Target, a DUF86 domain-containing protein from Pseudomonadota: MDIPPQPEGFSELCERVGLAMMLGQKVQYALAGYFATHSRVRKQVNLEDAKAQMEKHLSKAMGHVIGAIEESDSLPEVVWEKVKAFQDERNWLVHDFDEEATPFLSRGERIPEYLARMEEIARSAVELMELLDAEGSKLVPGVVT

Starting minibinder, 91 residues: SIDILIKVLFYSIIFELRFFIVVLEEALEEKKKKGKSSKLAKKIAKKIQKRAKKFLKIYEASKGANISKRLFDRLERALKKVLSLVEEVLN

This is the structural model for those sequences.
Amino acid sequence: MDIPPQPEGFSELCERVGLAMMLGQKVQYALAGYFATHSRVRKQVNLEDAKAQMEKHLSKAMGHVIGAIEESDSLPEVVWEKVKAFQDERNWLVHDFDEEATPFLSRGERIPEYLARMEEIARSAVELMELLDAEGSKLVPGVVT
Amino acid sequence: SIDILIKVLFYSIIFELRFFIVVLEEALEEKKKKGKSSKLAKKIAKKIQKRAKKFLKIYEASKGANISKRLFDRLERALKKVLSLVEEVLN
Repeated sequence: MDIPPQPEGFSELCERVGLAMMLGQKVQYALAGYFATHSRVRKQVNLEDAKAQMEKHLSKAMGHVIGAIEESDSLPEVVWEKVKAFQDERNWLVHDFDEEATPFLSRGERIPEYLARMEEIARSAVELMELLDAEGSKLVPGVVT
Repeated sequence: SIDILIKVLFYSIIFELRFFIVVLEEALEEKKKKGKSSKLAKKIAKKIQKRAKKFLKIYEASKGANISKRLFDRLERALKKVLSLVEEVLN
């Protein structure tokens, strides 16, 4: 099997893209979980509503929770701004990176730039998970101390 | 890299367990007022139990991973709390 020549650093970039994509997915699940918890704590509830919310969460049929979080004012402004910024970068990674990068990568160009951007996506995902954990601990205090 | 993924996985599980605790405590409040758990409350608790047992398997499979003792202990405590609340709702 002939493996075509690859530019220097391309394999490392593919590895970092994979990491950034997996971390992005986990941040989305955390946002969905945070919103579900926040809406339960703040609402007068009946168990039918709780069942419906649980079914949506357990089935992973979470839609776009970003709009719901914004409407509910459920996060501190500084955390919310970081969520929005992260979502923009994740959208670029998922929808734009391949078509944007392929011509440059075919010429061995921009690999350090794309590596740096993937590293920043990964760093911001970890930071955001820690910020969301702190906010979640405020909602349900004492459970995981 | 894998250390980051498993850390973030544990955080995501903790978020789900927080939600389960809030729901289960609501079910127990209802039980205390009415003297027994409703059919709906028991159905909810059984679904939570199934998912929490899946998370327990992930917790057990993660022993030996490069994760802080504090995060491991947080996950264990949250799992024990959820399963204890499930038993209270079901019994």

The site was mostly helical, comprising target residues between R16 and L58 and between V126 and S137, plus a loop spanning V140 to T145. The binder's first helix lay along it, flanked by the second and third. All structures were computed, and each outcome describes a predicted shift in binding rather than a measurement. Every candidate carried one swap in the binder and was compared with the running best.

## Candidate 1: F15Q

F15Q ranked far better and became the running best. In the first helix, the phenylalanine had rested against target A30, Y34, L132 and D133. Glutamine kept the A30 contact and hydrogen-bonded to the backbone of L132, while binder R18 and F19 gained hydrogen bonds to target G136 and T37. This spot apparently suited a polar group able to pair with the backbone more than a large ring.

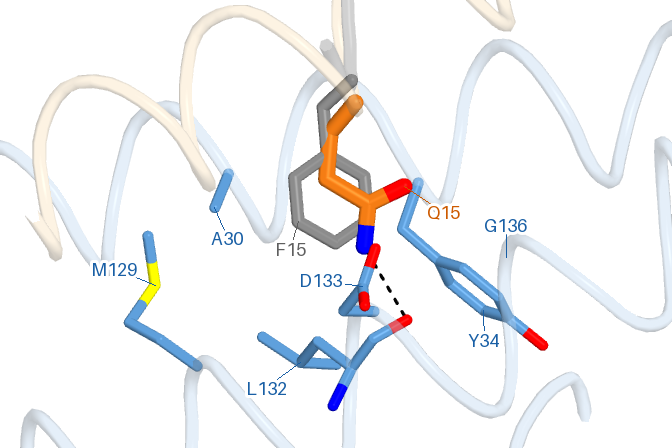
F15Q near target A30, Y34, L132 and D133, with the old side chain gray, the new one orange and target residues blue. The close-ups each come from a single predicted structure, whose polar contacts are dashed; the text counts only contacts that most of the models share.

## Candidate 2: R18T

The predicted effect of R18T was strongly negative. This first-helix arginine had formed a salt bridge with target D133, hydrogen-bonded to S137 and the backbones of D133 and G136, and lain against V140 and V144. Threonine retained only the V140 contact, presumably lacking the reach and charge for the rest.

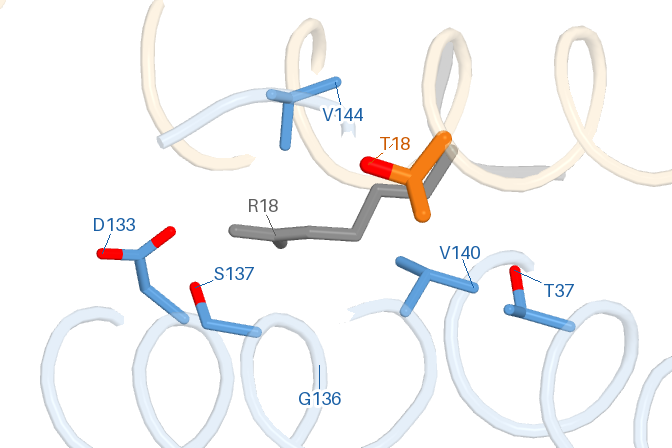
R18T with target D133, G136, S137, V140 and V144.

## Candidate 3: Y11K

Y11K left the ranking essentially unchanged and was not kept. Like tyrosine, lysine lay against target M129, E130 and D133, and it added salt bridges to both acids. These may only have compensated for the lost ring, since exposed charges give up favorable hydration when they pair.

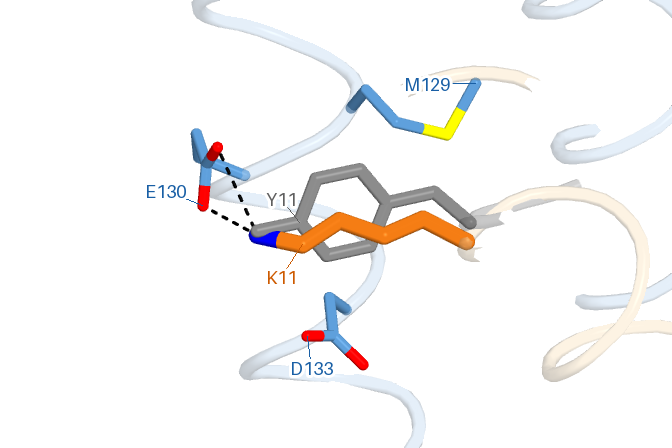
Y11K beside target M129, E130 and D133.

## Candidate 4: I44E

With I44E the predicted effect was positive, and the swap was carried forward. The second-helix isoleucine had touched target L47, K51 and M54. Glutamate contacted only K51 but formed a salt bridge with it, suggesting that a complementary charge was worth more here than broader nonpolar contact.

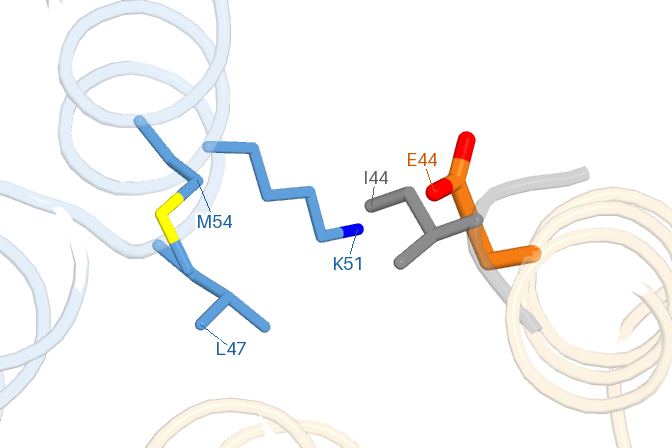
I44E with target L47, K51 and M54.

## Candidate 5: E26F

E26F ranked worse and was dropped. Both side chains, on the first helix, leaned on target R40 and L47, but only glutamate could form the salt bridge with R40. Losing that pairing was the likely cost, although binder S12 and Q15 also lost contact with target A30 and G33, respectively.

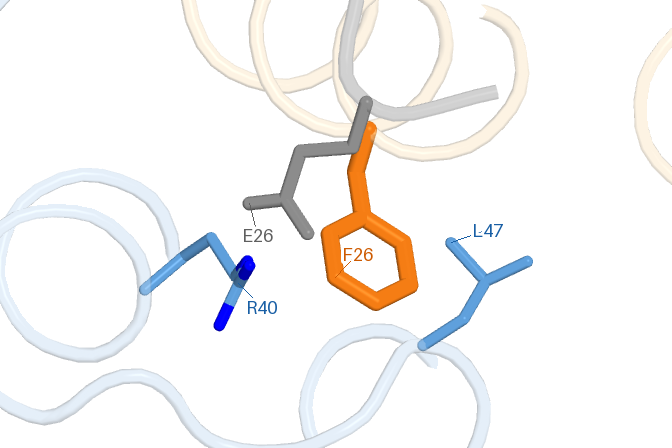
E26F next to target R40 and L47.

## Candidate 6: R70Y

The predicted effect of R70Y was negligible, and the running best stood. Arginine and tyrosine alike only grazed target T145 from the third helix, so there was probably little to gain or lose.

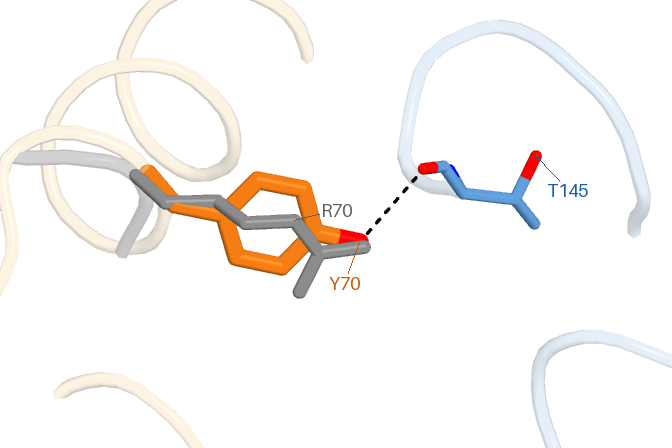
R70Y near target T145.

## Candidate 7: Q15L

Q15L ranked far worse, so glutamine stayed. Leucine touched target A30 and L132 but lost the G33 contact and could not hydrogen-bond to the L132 backbone. The bond from binder R18 to target G136 also disappeared. Both phenylalanine and the similarly sized leucine had now trailed glutamine, which pointed to its amide, more than its size, as the advantage.

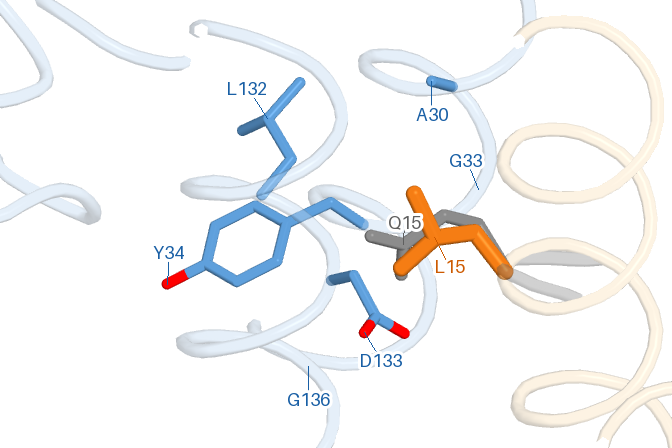
Q15L among target A30, G33, L132, D133 and G136.

## Candidate 8: I14M

I14M ranked about level with the running best and was set aside. Isoleucine had met target V144 from the first helix, whereas methionine merely brushed D133. Binder R74 also lost its packing against V144, so these loop contacts seemed to contribute little.

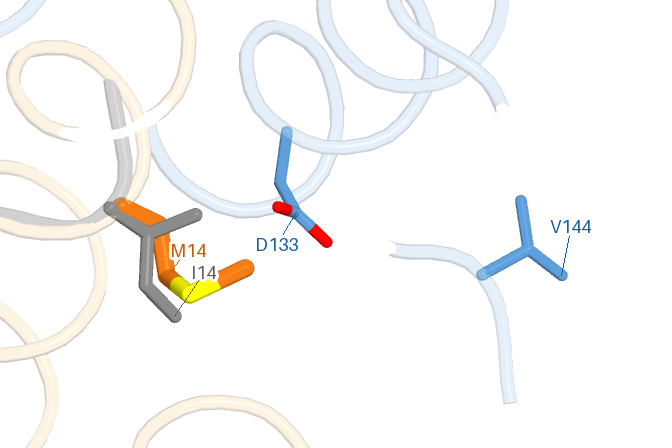
I14M with target D133 and V144.

## Candidate 9: L5Y

L5Y ranked better and became the running best. Near the start of the first helix, leucine had contacted target L19, M22 and L23. Tyrosine lay against M22 and K26 instead, and binder R18 regained contact with target V144. An aromatic ring can pack well along methionine and lysine side chains, which may account for the gain.

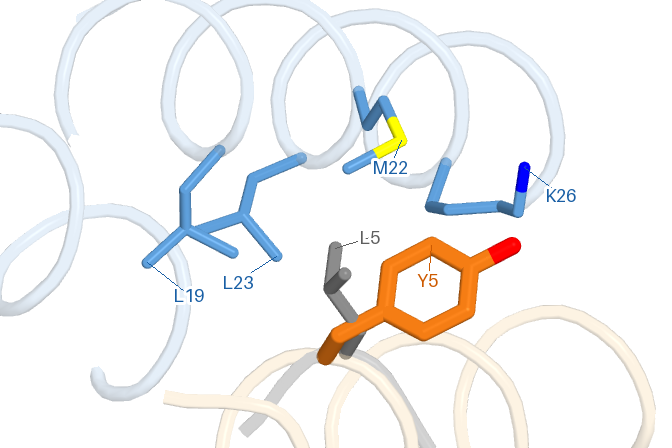
L5Y beside target L19, M22, L23 and K26.

## Candidate 10: E16K

Reversing a first-helix charge with E16K had a neutral predicted effect, and the swap was not adopted. Glutamate had rested on target M54, while lysine only skimmed M54 and L58. Neither formed a salt bridge with the target, which may explain why the sign of the charge mattered little.

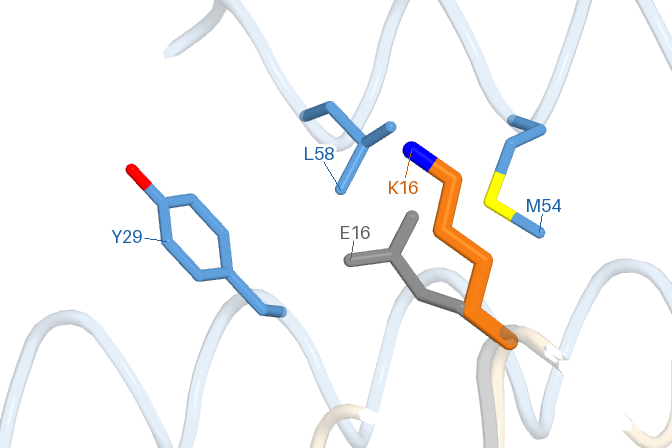
E16K with target Y29, M54 and L58.

## Candidate 11: F19I

For F19I the predicted effect was negative, and phenylalanine was retained. Its ring had extended from the first helix across target A36, T37, A50, K51 and M54, with a backbone hydrogen bond to T37. Isoleucine reached only A36 and M54, and binder S12, Q15 and E16 also lost contacts. The smaller, branched side chain probably underfilled this broad pocket.

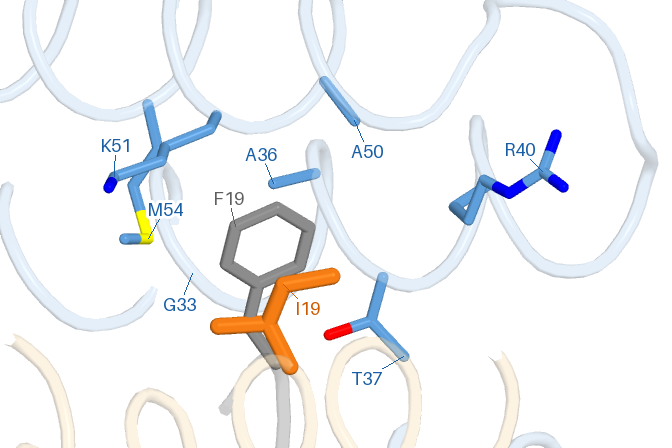
F19I among target A36, T37, A50, K51 and M54.

## Candidate 12: L40A

L40A ranked neither better nor worse and was not kept. The second-helix leucine had made only glancing contact with target E48, and alanine had no consistent partner. The position appeared peripheral.

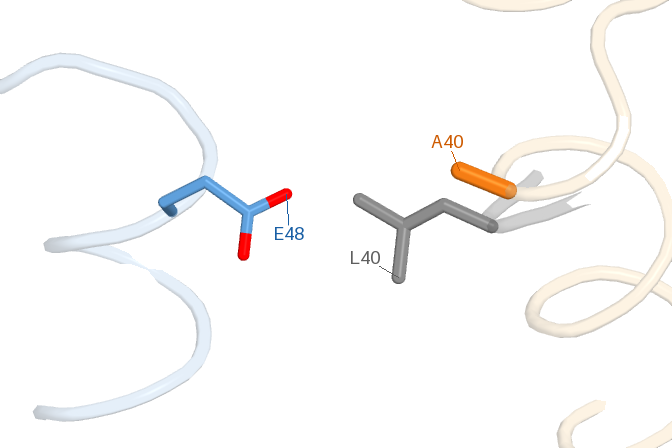
L40A near target E48.

## Candidate 13: R77K

The ranking held steady with R77K, leaving the running best in place. Arginine had hydrogen-bonded from the third helix to the backbone of target T145, while lysine just reached V143. A bond to the very end of the target chain, which may be mobile, seemed dispensable.

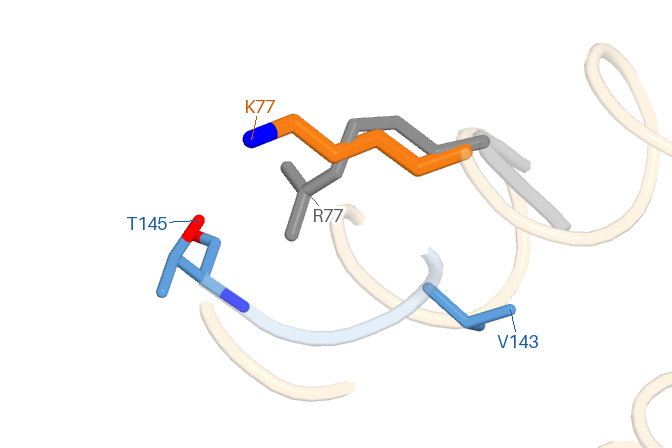
R77K with target V143 and T145.

## Candidate 14: R74I

R74I had no appreciable predicted effect and was not adopted. This third-helix arginine had formed a salt bridge with target D133 and both touched V144 and hydrogen-bonded to its backbone. Isoleucine only grazed V143, and binder R18 lost hydrogen bonds to target D133 and S137. Binder R77 gained a bond to the target V144 backbone, but the contacts did not explain why so much loss was tolerated.

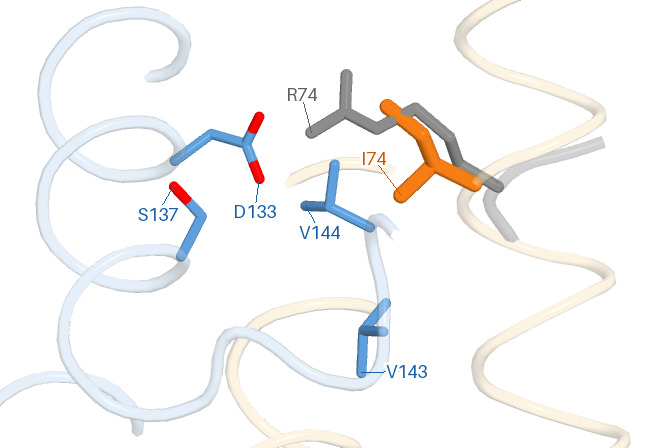
R74I with target D133, S137, V143 and V144.

## Candidate 15: E16M

E16M ranked on a par with the running best, which was retained. Methionine lay against target M54 as glutamate had, and binder R51 gained a salt bridge with target E55. Acidic, basic and nonpolar side chains had now fared alike, suggesting a permissive position.

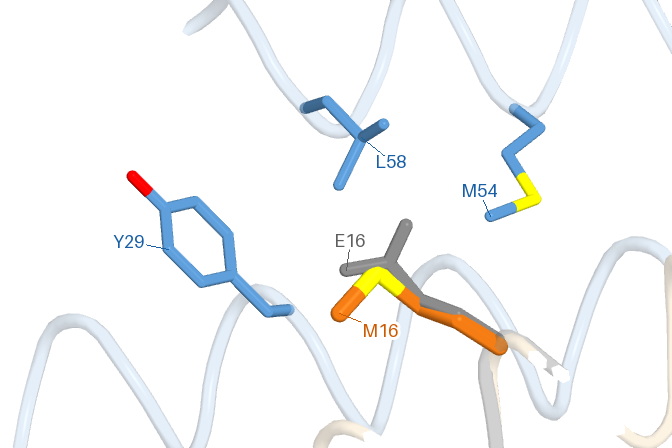
E16M beside target Y29, M54 and L58.

## Candidate 16: I14M

Tried again, now alongside binder Y5, I14M had a neutral predicted effect and was left out. This time methionine preserved the contact with target V144, while binder R18 lost its own. Whether position 14 reached that valine evidently made little difference.

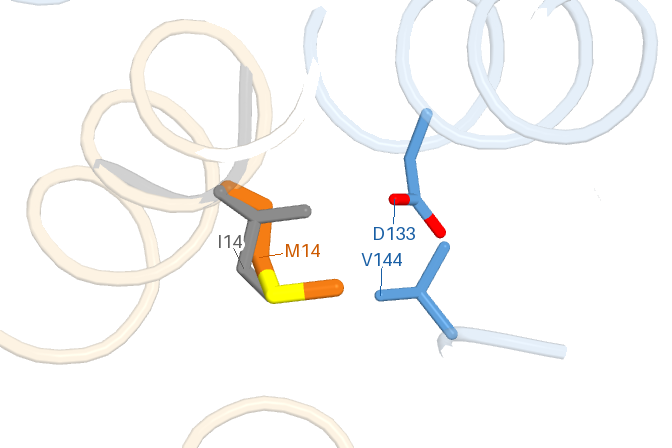
I14M in the Y5 background, with target D133 and V144.

## Candidate 17: V8M

With V8M the ranking barely moved, and valine stayed. From the first helix, valine had nestled among target L23, K26, V126 and M129. Methionine kept these contacts and added A125, but binder K7 and S12 lost contact with target V126 and K26, respectively, perhaps offsetting the extra reach.

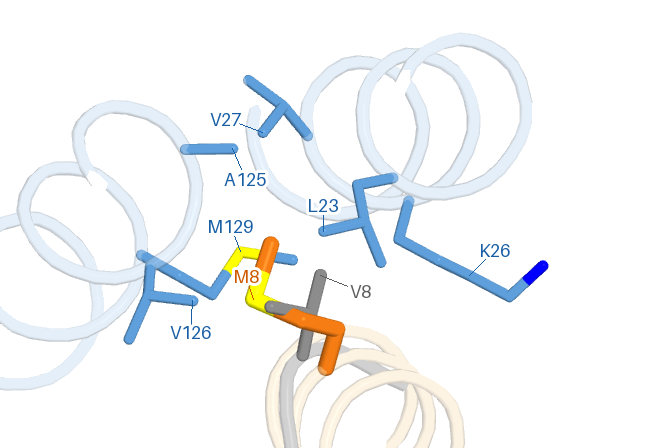
V8M among target L23, K26, A125, V126 and M129.

## Candidate 18: I21L

I21L ranked much the same and was not carried forward. The first-helix isoleucine had packed against target V140 and V143, whereas leucine touched these and V144 only lightly. The nonpolar loop seemed to tolerate either shape.

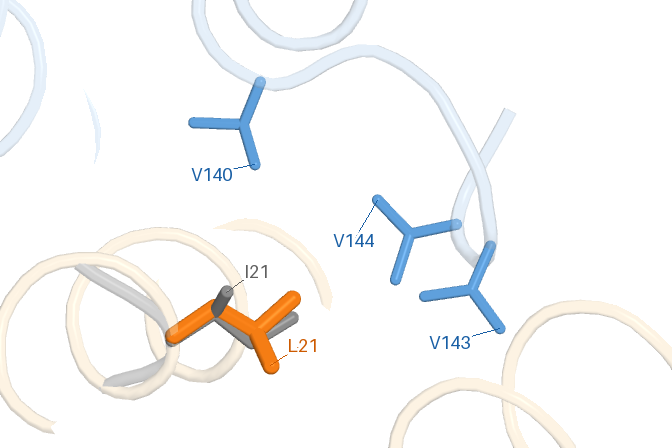
I21L with target V140, V143 and V144.

## The final design and what the predictions favored

The overall best was candidate 9, carrying F15Q, I44E and L5Y. It ranked far better than the starting design, and its interface was predicted with confidence.

Final sequence: SIDIYIKVLFYSIIQELRFFIVVLEEALEEKKKKGKSSKLAKKEAKKIQKRAKKFLKIYEASKGANISKRLFDRLERALKKVLSLVEEVLN

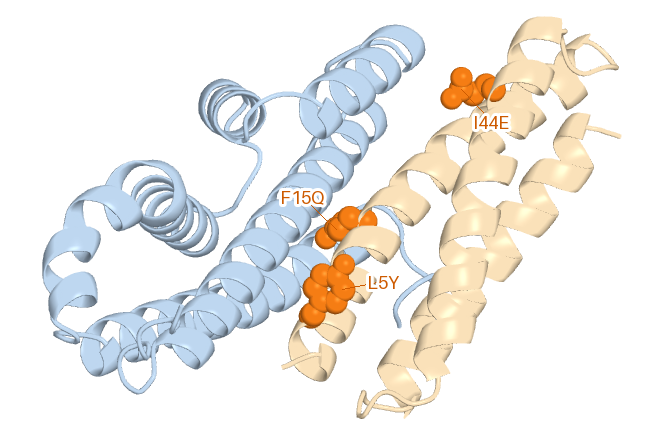
The whole final complex, with the target pale blue, the binder pale orange and side chains that differ from the start shown as orange spheres.

The predictions placed most of the interface on the binder's first helix. They most strongly favored glutamine at position 15, hydrogen-bonding to the backbone of target L132, and arginine at 18, reaching target D133, G136 and S137. They also favored aromatic rings at 19, between target A36 and M54, and at 5, against target M22 and K26. Glutamates were preferred at 26, opposite target R40, and at 44, opposite target K51, although the final model showed the latter pair in contact without a clear salt bridge.

Binder positions 8, 11, 14, 16, 21, 40, 70, 74 and 77 accepted the swaps tried without benefit, even where salt bridges were added. The changes to avoid, by these predictions, were a hydrophobic residue at 15, a short side chain at 18, a smaller aliphatic one at 19, and nonpolar residues in place of the acids facing target R40 and K51.